# Designing an antibody against an HMA domain-containing protein

The starting design is an antibody Fv, made of VH and VL chains, that sits across a helix and a neighbouring strand of its target, an HMA domain-containing protein.

Target sequence: MSTQKFKTNIKCGGCISTVTPVLDKTPGIYKWEVDTNNPDKILTIEGDATSEAVIKAVQGAGFTATELKD

Starting design: VH: EVQLVESGGGVVQPGGSLRLSCAASGFTLSDYIMHWVRQAPGKGLEWVSVISDDSEYIYYADSVKGRFSISRDDSKNSLYLQMNSLRTEDTALYYCAKLLSIGIYTDGQPYPEKDVWGQGTTVTVSS VL: QSVLTQPPSASGTPGQRVTISCSGSSSNSAALYINWYQQLPGTAPKLLIYSDNKRASGVPDRFSGSKSGTSASLAISGLQSEDEADYYCAARERGTIWVFGGGTKLTVL

The two are predicted to dock like this:
Amino acid sequence: MSTQKFKTNIKCGGCISTVTPVLDKTPGIYKWEVDTNNPDKILTIEGDATSEAVIKAVQGAGFTATELKD
Amino acid sequence: EVQLVESGGGVVQPGGSLRLSCAASGFTLSDYIMHWVRQAPGKGLEWVSVISDDSEYIYYADSVKGRFSISRDDSKNSLYLQMNSLRTEDTALYYCAKLLSIGIYTDGQPYPEKDVWGQGTTVTVSS
Amino acid sequence: QSVLTQPPSASGTPGQRVTISCSGSSSNSAALYINWYQQLPGTAPKLLIYSDNKRASGVPDRFSGSKSGTSASLAISGLQSEDEADYYCAARERGTIWVFGGGTKLTVL
């Protein structure tokens, strides 16, 4: 179980309806949050999904994600 | 108005089969991950099965795996649960449900989707 | 797999405060959002609390949720006779599966 953060371009409610089911069905994601008030639209993931799986899920919804390393 | 209506319950003997249906109205079923949840008489809630919006992810509780099959027909806006090899412990009220997202947005977007439950359909398995 | 453990029963008198606990069985339980459901006799479950501590629409503010580590709590202040119900904690685990606690029967004396 880990916390991962991603810079994304997820920016609006209409975009969110596309992203929500994709994140919700991704194996190994236990919870997620998108800080749409942050200029970088930070996606925070709790779970054991790989960063690659998260990035592919976001890409499948039509958006971009770049992992932020500590 | 958003609504889920279950049907197809009944009385069967052990080893029998039933097919449950769940008709959705007021929303497009194909947009959502859908669940079956059951409750045996006098007992708690037990999650049974899930199907993703695109049917690519399907999972079952261990207690029903190999015997139950979840499916959806988006042209009829309906969810199904095929129950085979029924056992007395499968006796329960069966709900279909649209359960909450595990995600949150911070910019004043709508709260996670409301969950929606039907009123349930009763399955009784007795000899 | 995670297990959510609740006391099988709780009780209180009108006007008092009652808490119902929900304990996760693994360290992974700390990462889960805990939801709370109320089930009145003969009805479908009704969402009370989502994402640990957020009240669902139309739920009175005398219902509150909290979470610390693997333990969550539902608190009901100003207890009323209509609060007599079964209460379930629930969480989504590993992708799309859900786990419900065993339920707590609340009696209002």

Numbering is sequential along each chain, and antibody residues always carry a VH or VL prefix. The CDR-H3 loop runs along the target strand, pairing backbone to backbone with Trp32 and Val34. On the target helix, Asp24 meets VH Ser101 and VL Arg92, while Lys25 forms salt bridges with VH Asp53 and VH Asp54. CDR-L1 rests against target Met1, Tyr30 and Lys31.

All structures and binding effects here are computed, and only experiments could confirm them. Each mutant is built from the best design so far and compared with it.

1. What does VH p.Tyr105His do in CDR-H3? The mutant ranks worse and is dropped. The tyrosine lies against target Ile16, Trp32 and Val34, and hydrogen-bonds to Thr20 and the Ile16 backbone. With histidine, the antibody cannot be placed reliably. The smaller, more polar ring probably neither fills this hydrophobic patch nor reaches the same partners.

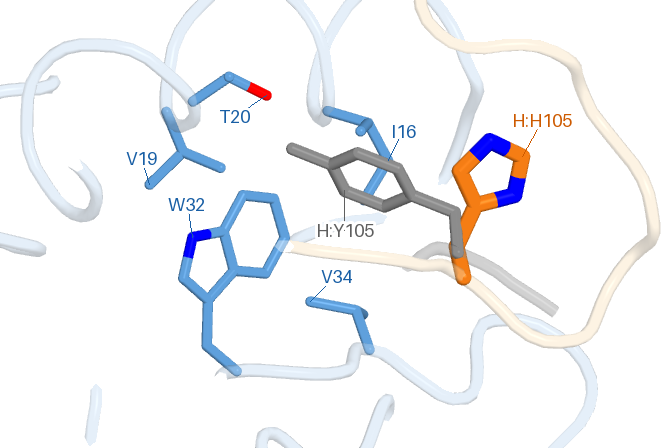
VH p.Tyr105His, with the old side chain gray, the new one orange, and target residues including Ile16, Thr20 and Trp32 blue. In every panel, a dashed line is a polar contact in that particular model; the text follows the consensus of the predictions, so the two can differ.

2. How does VL p.Thr96Arg fare in CDR-L3? The modelled interaction gets weaker, so threonine stays. It only grazes target Asp24 and Lys25, and the arginine mutant has no dependable predicted arrangement. A long, positive side chain may be hard to accommodate beside that lysine.

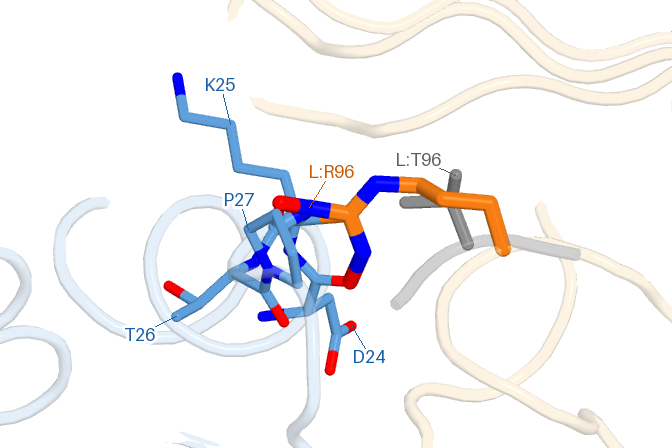
VL p.Thr96Arg beside target Asp24, Lys25, Thr26 and Pro27.

3. What happens with VH p.Gly103Ser in CDR-H3? It ranks worse and is set aside. The glycine makes only slight contact with target Asp24 and Trp32, yet serine leaves the complex uncertain. Glycine fits tight spaces and allows unusual backbone angles, and either property could matter here.

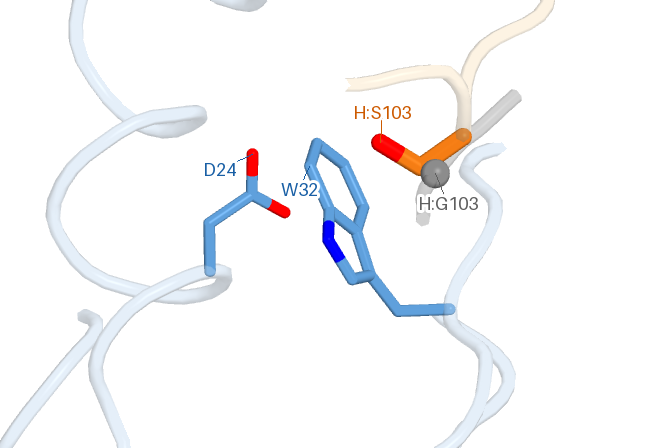
VH p.Gly103Ser near target Asp24 and Trp32.

4. Does VL p.Asn28Tyr in CDR-L1 change the ranking? It stays about the same, and the mutation is not kept. Asparagine rests on target Met1, whereas tyrosine rests on target Tyr30. Elsewhere, VH Ile33 trades target Lys25 for Pro21, and VH Thr106 loses its side-chain hydrogen bond to the target Val34 backbone. The gains and losses seem to cancel.

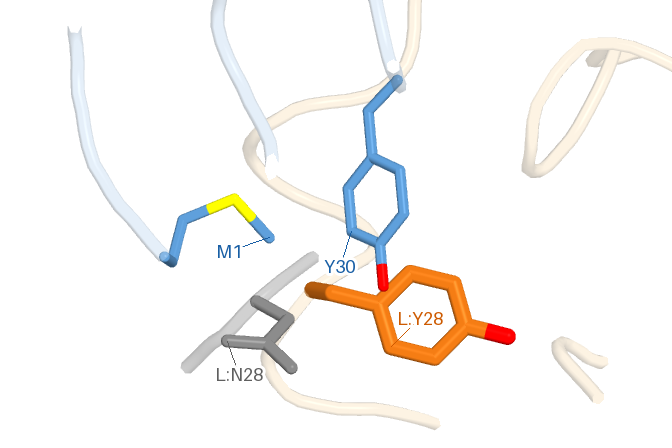
VL p.Asn28Tyr with target Met1 and Tyr30.

5. What about VH p.Gly103Ala? This mutant ranks worse, and glycine remains. Its light touch on target Asp24 and Trp32 gives way to a complex that cannot be modelled with confidence. Since alanine adds only a methyl group, serine's hydroxyl is unlikely to be the whole problem at this position.

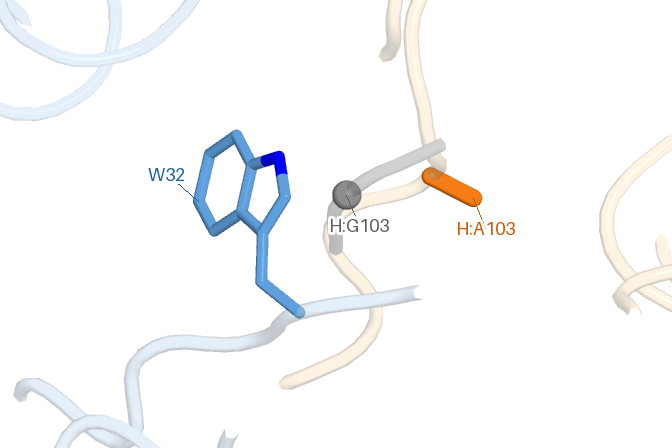
VH p.Gly103Ala next to target Trp32.

6. How do VH p.Tyr57Trp, VL p.Ala30Ser and VL p.Tyr33Arg fare together? The modelled interaction is about as strong as before, and none is carried forward. In CDR-H2, tryptophan keeps the tyrosine's contact with target Lys25 but loses Pro27. In CDR-L1, serine brushes target Lys31, where alanine has no steady partner. VL Arg33 retains the packing on target Lys31 and adds a hydrogen bond to the Trp32 backbone, a gain that repulsion from the lysine may offset.

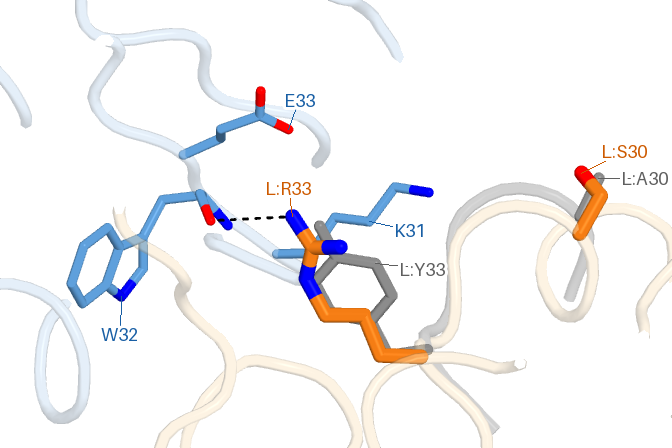
VL p.Tyr33Arg and VL p.Ala30Ser by target Lys31, Trp32 and Glu33.

7. What is the effect of VH p.Gly103Lys? The mutant ranks far worse and is discarded. A long, charged side chain replaces the glycine beside target Trp32, and no reliable complex emerges. With serine and alanine also ranking worse, the likely reading is that this spot has little room for any side chain.

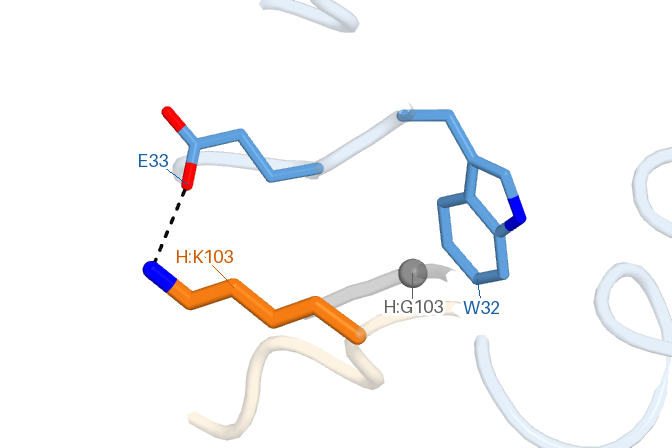
VH p.Gly103Lys near target Trp32 and Glu33.

8. Where does VH p.Ser101Asn in CDR-H3 rank? Worse than the best design so far, which keeps its serine. That residue hydrogen-bonds to target Asp24, while the mutant's placement is too uncertain to read. Asparagine can also donate hydrogen bonds, but its larger amide may not suit the spacing.

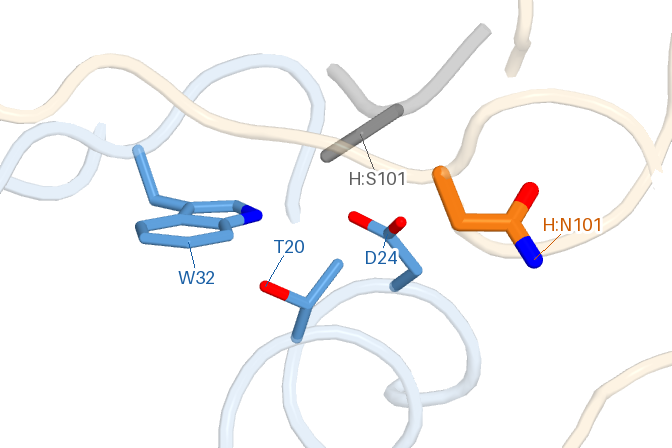
VH p.Ser101Asn with target Thr20, Asp24 and Trp32.

9. What comes of combining VL p.Leu32Arg, VL p.Arg92Lys and VL p.Thr96Pro? The modelled interaction gets much stronger, making this the best design so far. VL Arg32 lies against target Tyr30, as leucine does. VL Lys92 stays against target Asp24 but exchanges the salt bridge for hydrogen bonds to the backbone of Asp24 and Ile29. VL Pro96 turns a glancing contact with target Lys25 into packing, and may stiffen CDR-L3. Elsewhere, VL Asn28 gains packing and a hydrogen bond with target Tyr30, and VH Ile33 reaches target Pro21. VH Ile102, however, loses its packing on target Asp24 and Lys31 and its backbone pairing with Trp32. No single mutation can take the credit.

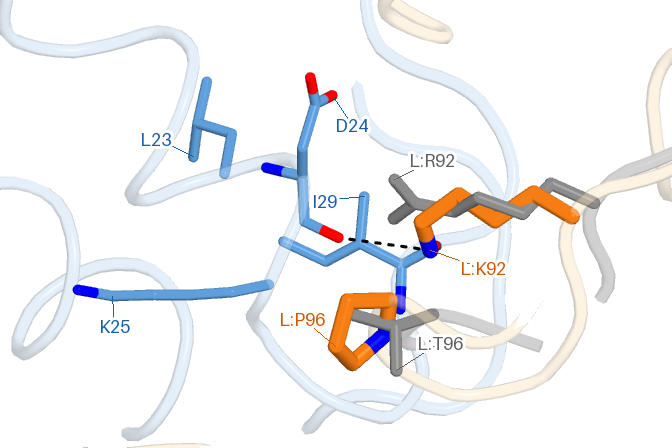
VL p.Arg92Lys and VL p.Thr96Pro beside target Asp24, Lys25 and Ile29.

10. How does the design respond to VH p.Asp53Val, VH p.Tyr57Lys and VH p.Tyr105Ile? It ranks far worse, and all three are dropped. The mutant gives no trustworthy structure, so any explanation rests on the old contacts. Valine cannot keep the salt bridge to target Lys25, the new lysine puts a like charge near that residue, and isoleucine lacks the hydroxyl that bonds to target Ile16 and Thr20. Any of these could contribute.

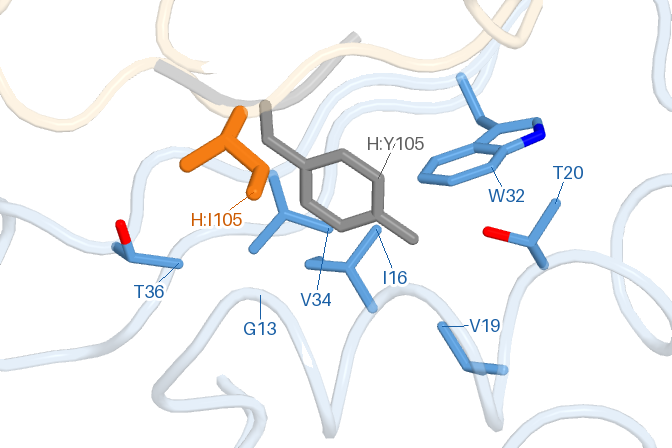
VH p.Tyr105Ile among target Ile16, Thr20, Trp32 and Val34.

11. What does reversing a charge with VL p.Arg32Asp do? The modelled interaction weakens, so arginine stays. Arginine lies against target Tyr30, whereas aspartate only skims Tyr30 and Lys31. Although VH Asp107 gains a hydrogen bond to target Thr36, the result suggests that this CDR-L1 position prefers a side chain with more nonpolar surface to offer the ring.

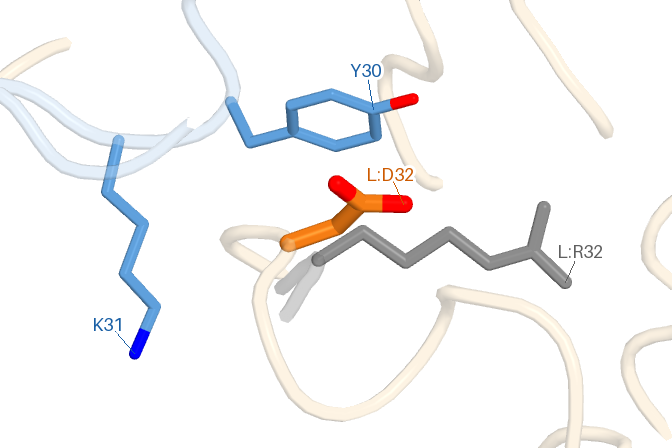
VL p.Arg32Asp near target Tyr30 and Lys31.

12. What if CDR-H3 takes VH p.Ser101Thr, VH p.Ile104Ala and VH p.Tyr105His? The mutant ranks worse and is not kept. Threonine touches target Asp24 without serine's hydrogen bond, and alanine loses isoleucine's backbone pairing with target Trp32 and Val34. Histidine still meets target Ile16 and pairs with the Val34 backbone, but gives up the tyrosine's other contacts. VH Ile102 also loses contacts with target Asp24, Tyr30 and Trp32, suggesting that the changes together unseat the loop.

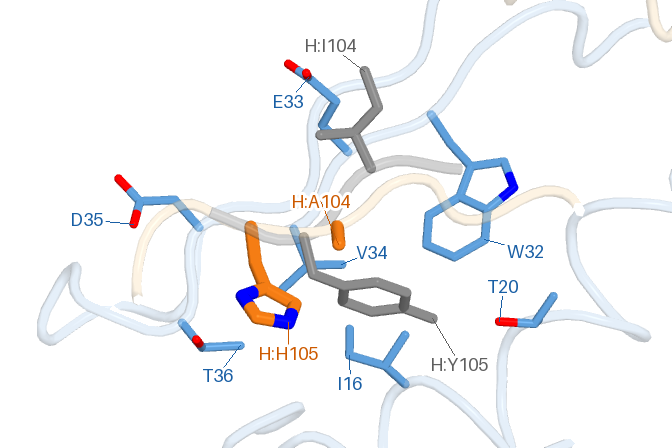
VH p.Tyr105His and VH p.Ile104Ala with target Ile16, Trp32, Glu33 and Val34.

13. How does VH p.Tyr57Thr fare in CDR-H2? It ranks better and becomes the best design so far. Tyrosine rests on target Lys25 and Pro27, while threonine hardly reaches Lys25. VL Lys92 also loses its bond to the target Ile29 backbone, and VL Arg94 its contact with target Gly28. These are all losses, so the contacts do not explain the improvement.

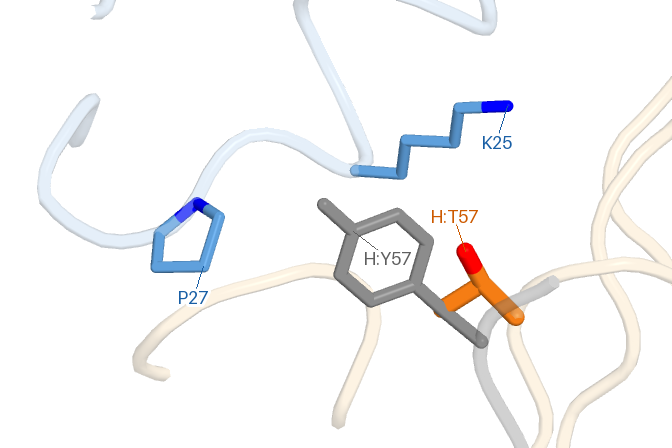
VH p.Tyr57Thr beside target Lys25 and Pro27.

14. What follows from VH p.Ile33Thr, VH p.Ser101Glu and VL p.Asn28Phe? The modelled interaction gets much weaker, and the set is discarded. No reliable complex emerges. Glutamate may repel target Asp24, to which serine hydrogen-bonds. Threonine in CDR-H1 offers less surface than isoleucine to target Pro21, Asp24 and Lys25, and phenylalanine cannot make asparagine's hydrogen bond to target Tyr30. Their effects cannot be separated.

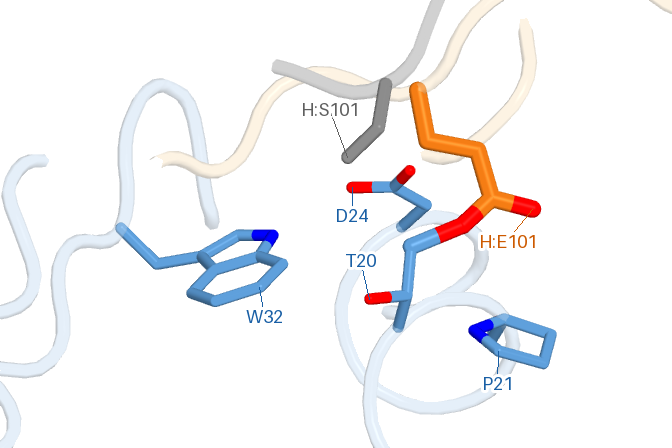
VH p.Ser101Glu near target Thr20, Pro21, Asp24 and Trp32.

15. Where does a mutant with VH p.Thr106Ser, VH p.Asp107Ser and VL p.Ala31Ser land? It ranks about level with the best design so far and is not adopted. VH Ser106 keeps the backbone pairing with target Val34, but its side chain bonds to Glu33 instead of Val34 and Asp35. VH Ser107 hydrogen-bonds to target Thr36, where aspartate has no lasting contact in this design. VL Ser31 keeps target Met1 but loses Tyr30. The exchange appears roughly even.

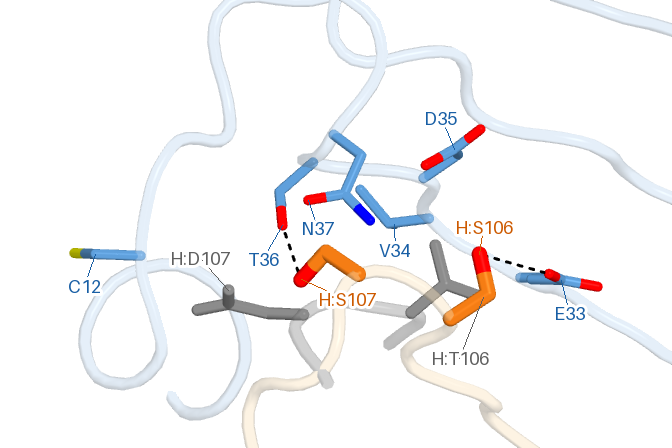
VH p.Thr106Ser and VH p.Asp107Ser along target Glu33, Val34, Asp35 and Thr36.

The best design overall is mutant 13, which carries VH p.Tyr57Thr, VL p.Leu32Arg, VL p.Arg92Lys and VL p.Thr96Pro. It ranks far better than the start, and its interface is predicted with confidence.

Final design: VH: EVQLVESGGGVVQPGGSLRLSCAASGFTLSDYIMHWVRQAPGKGLEWVSVISDDSETIYYADSVKGRFSISRDDSKNSLYLQMNSLRTEDTALYYCAKLLSIGIYTDGQPYPEKDVWGQGTTVTVSS VL: QSVLTQPPSASGTPGQRVTISCSGSSSNSAARYINWYQQLPGTAPKLLIYSDNKRASGVPDRFSGSKSGTSASLAISGLQSEDEADYYCAAKERGPIWVFGGGTKLTVL

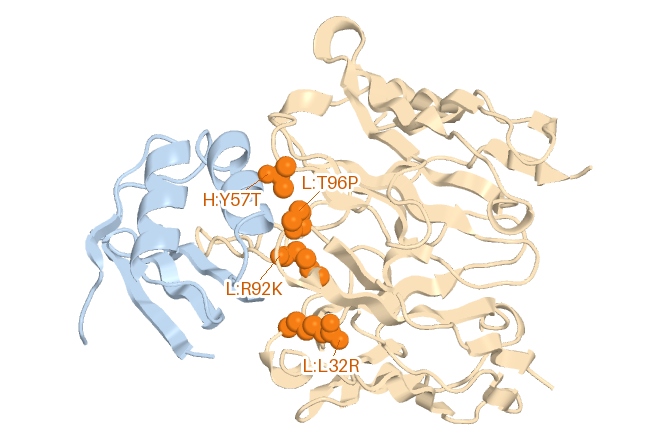
The whole final complex, with the target pale blue, the antibody pale orange, and side chains that differ from the start as orange spheres.

Against this target, the predictions favor a CDR-H3 whose backbone pairs with target Trp32 and Val34 through VH Ile104 and VH Thr106. They favor a small hydrogen-bond donor, VH Ser101, facing target Asp24, and no side chain at VH Gly103. VH Tyr105 supplies a large ring for target Ile16, Trp32 and Val34, plus a hydroxyl for Thr20, while hydrophobic VH Ile102 covers target Tyr30 and Trp32.

Around the helix, the favored design keeps VH Ile33 for packing and acidic VH Asp53 and VH Asp54 beside target Lys25. Threonine outranks tyrosine at VH position 57. The largest predicted gain comes from VL Arg32, VL Lys92 and VL Pro96 as a set, with the lysine bonding to the target Asp24 backbone and the proline resting on Lys25.

The predictions argue against replacing VH Gly103, enlarging VH Ser101 or shrinking VH Tyr105, and against arginine at VL position 96 or aspartate at VL position 32.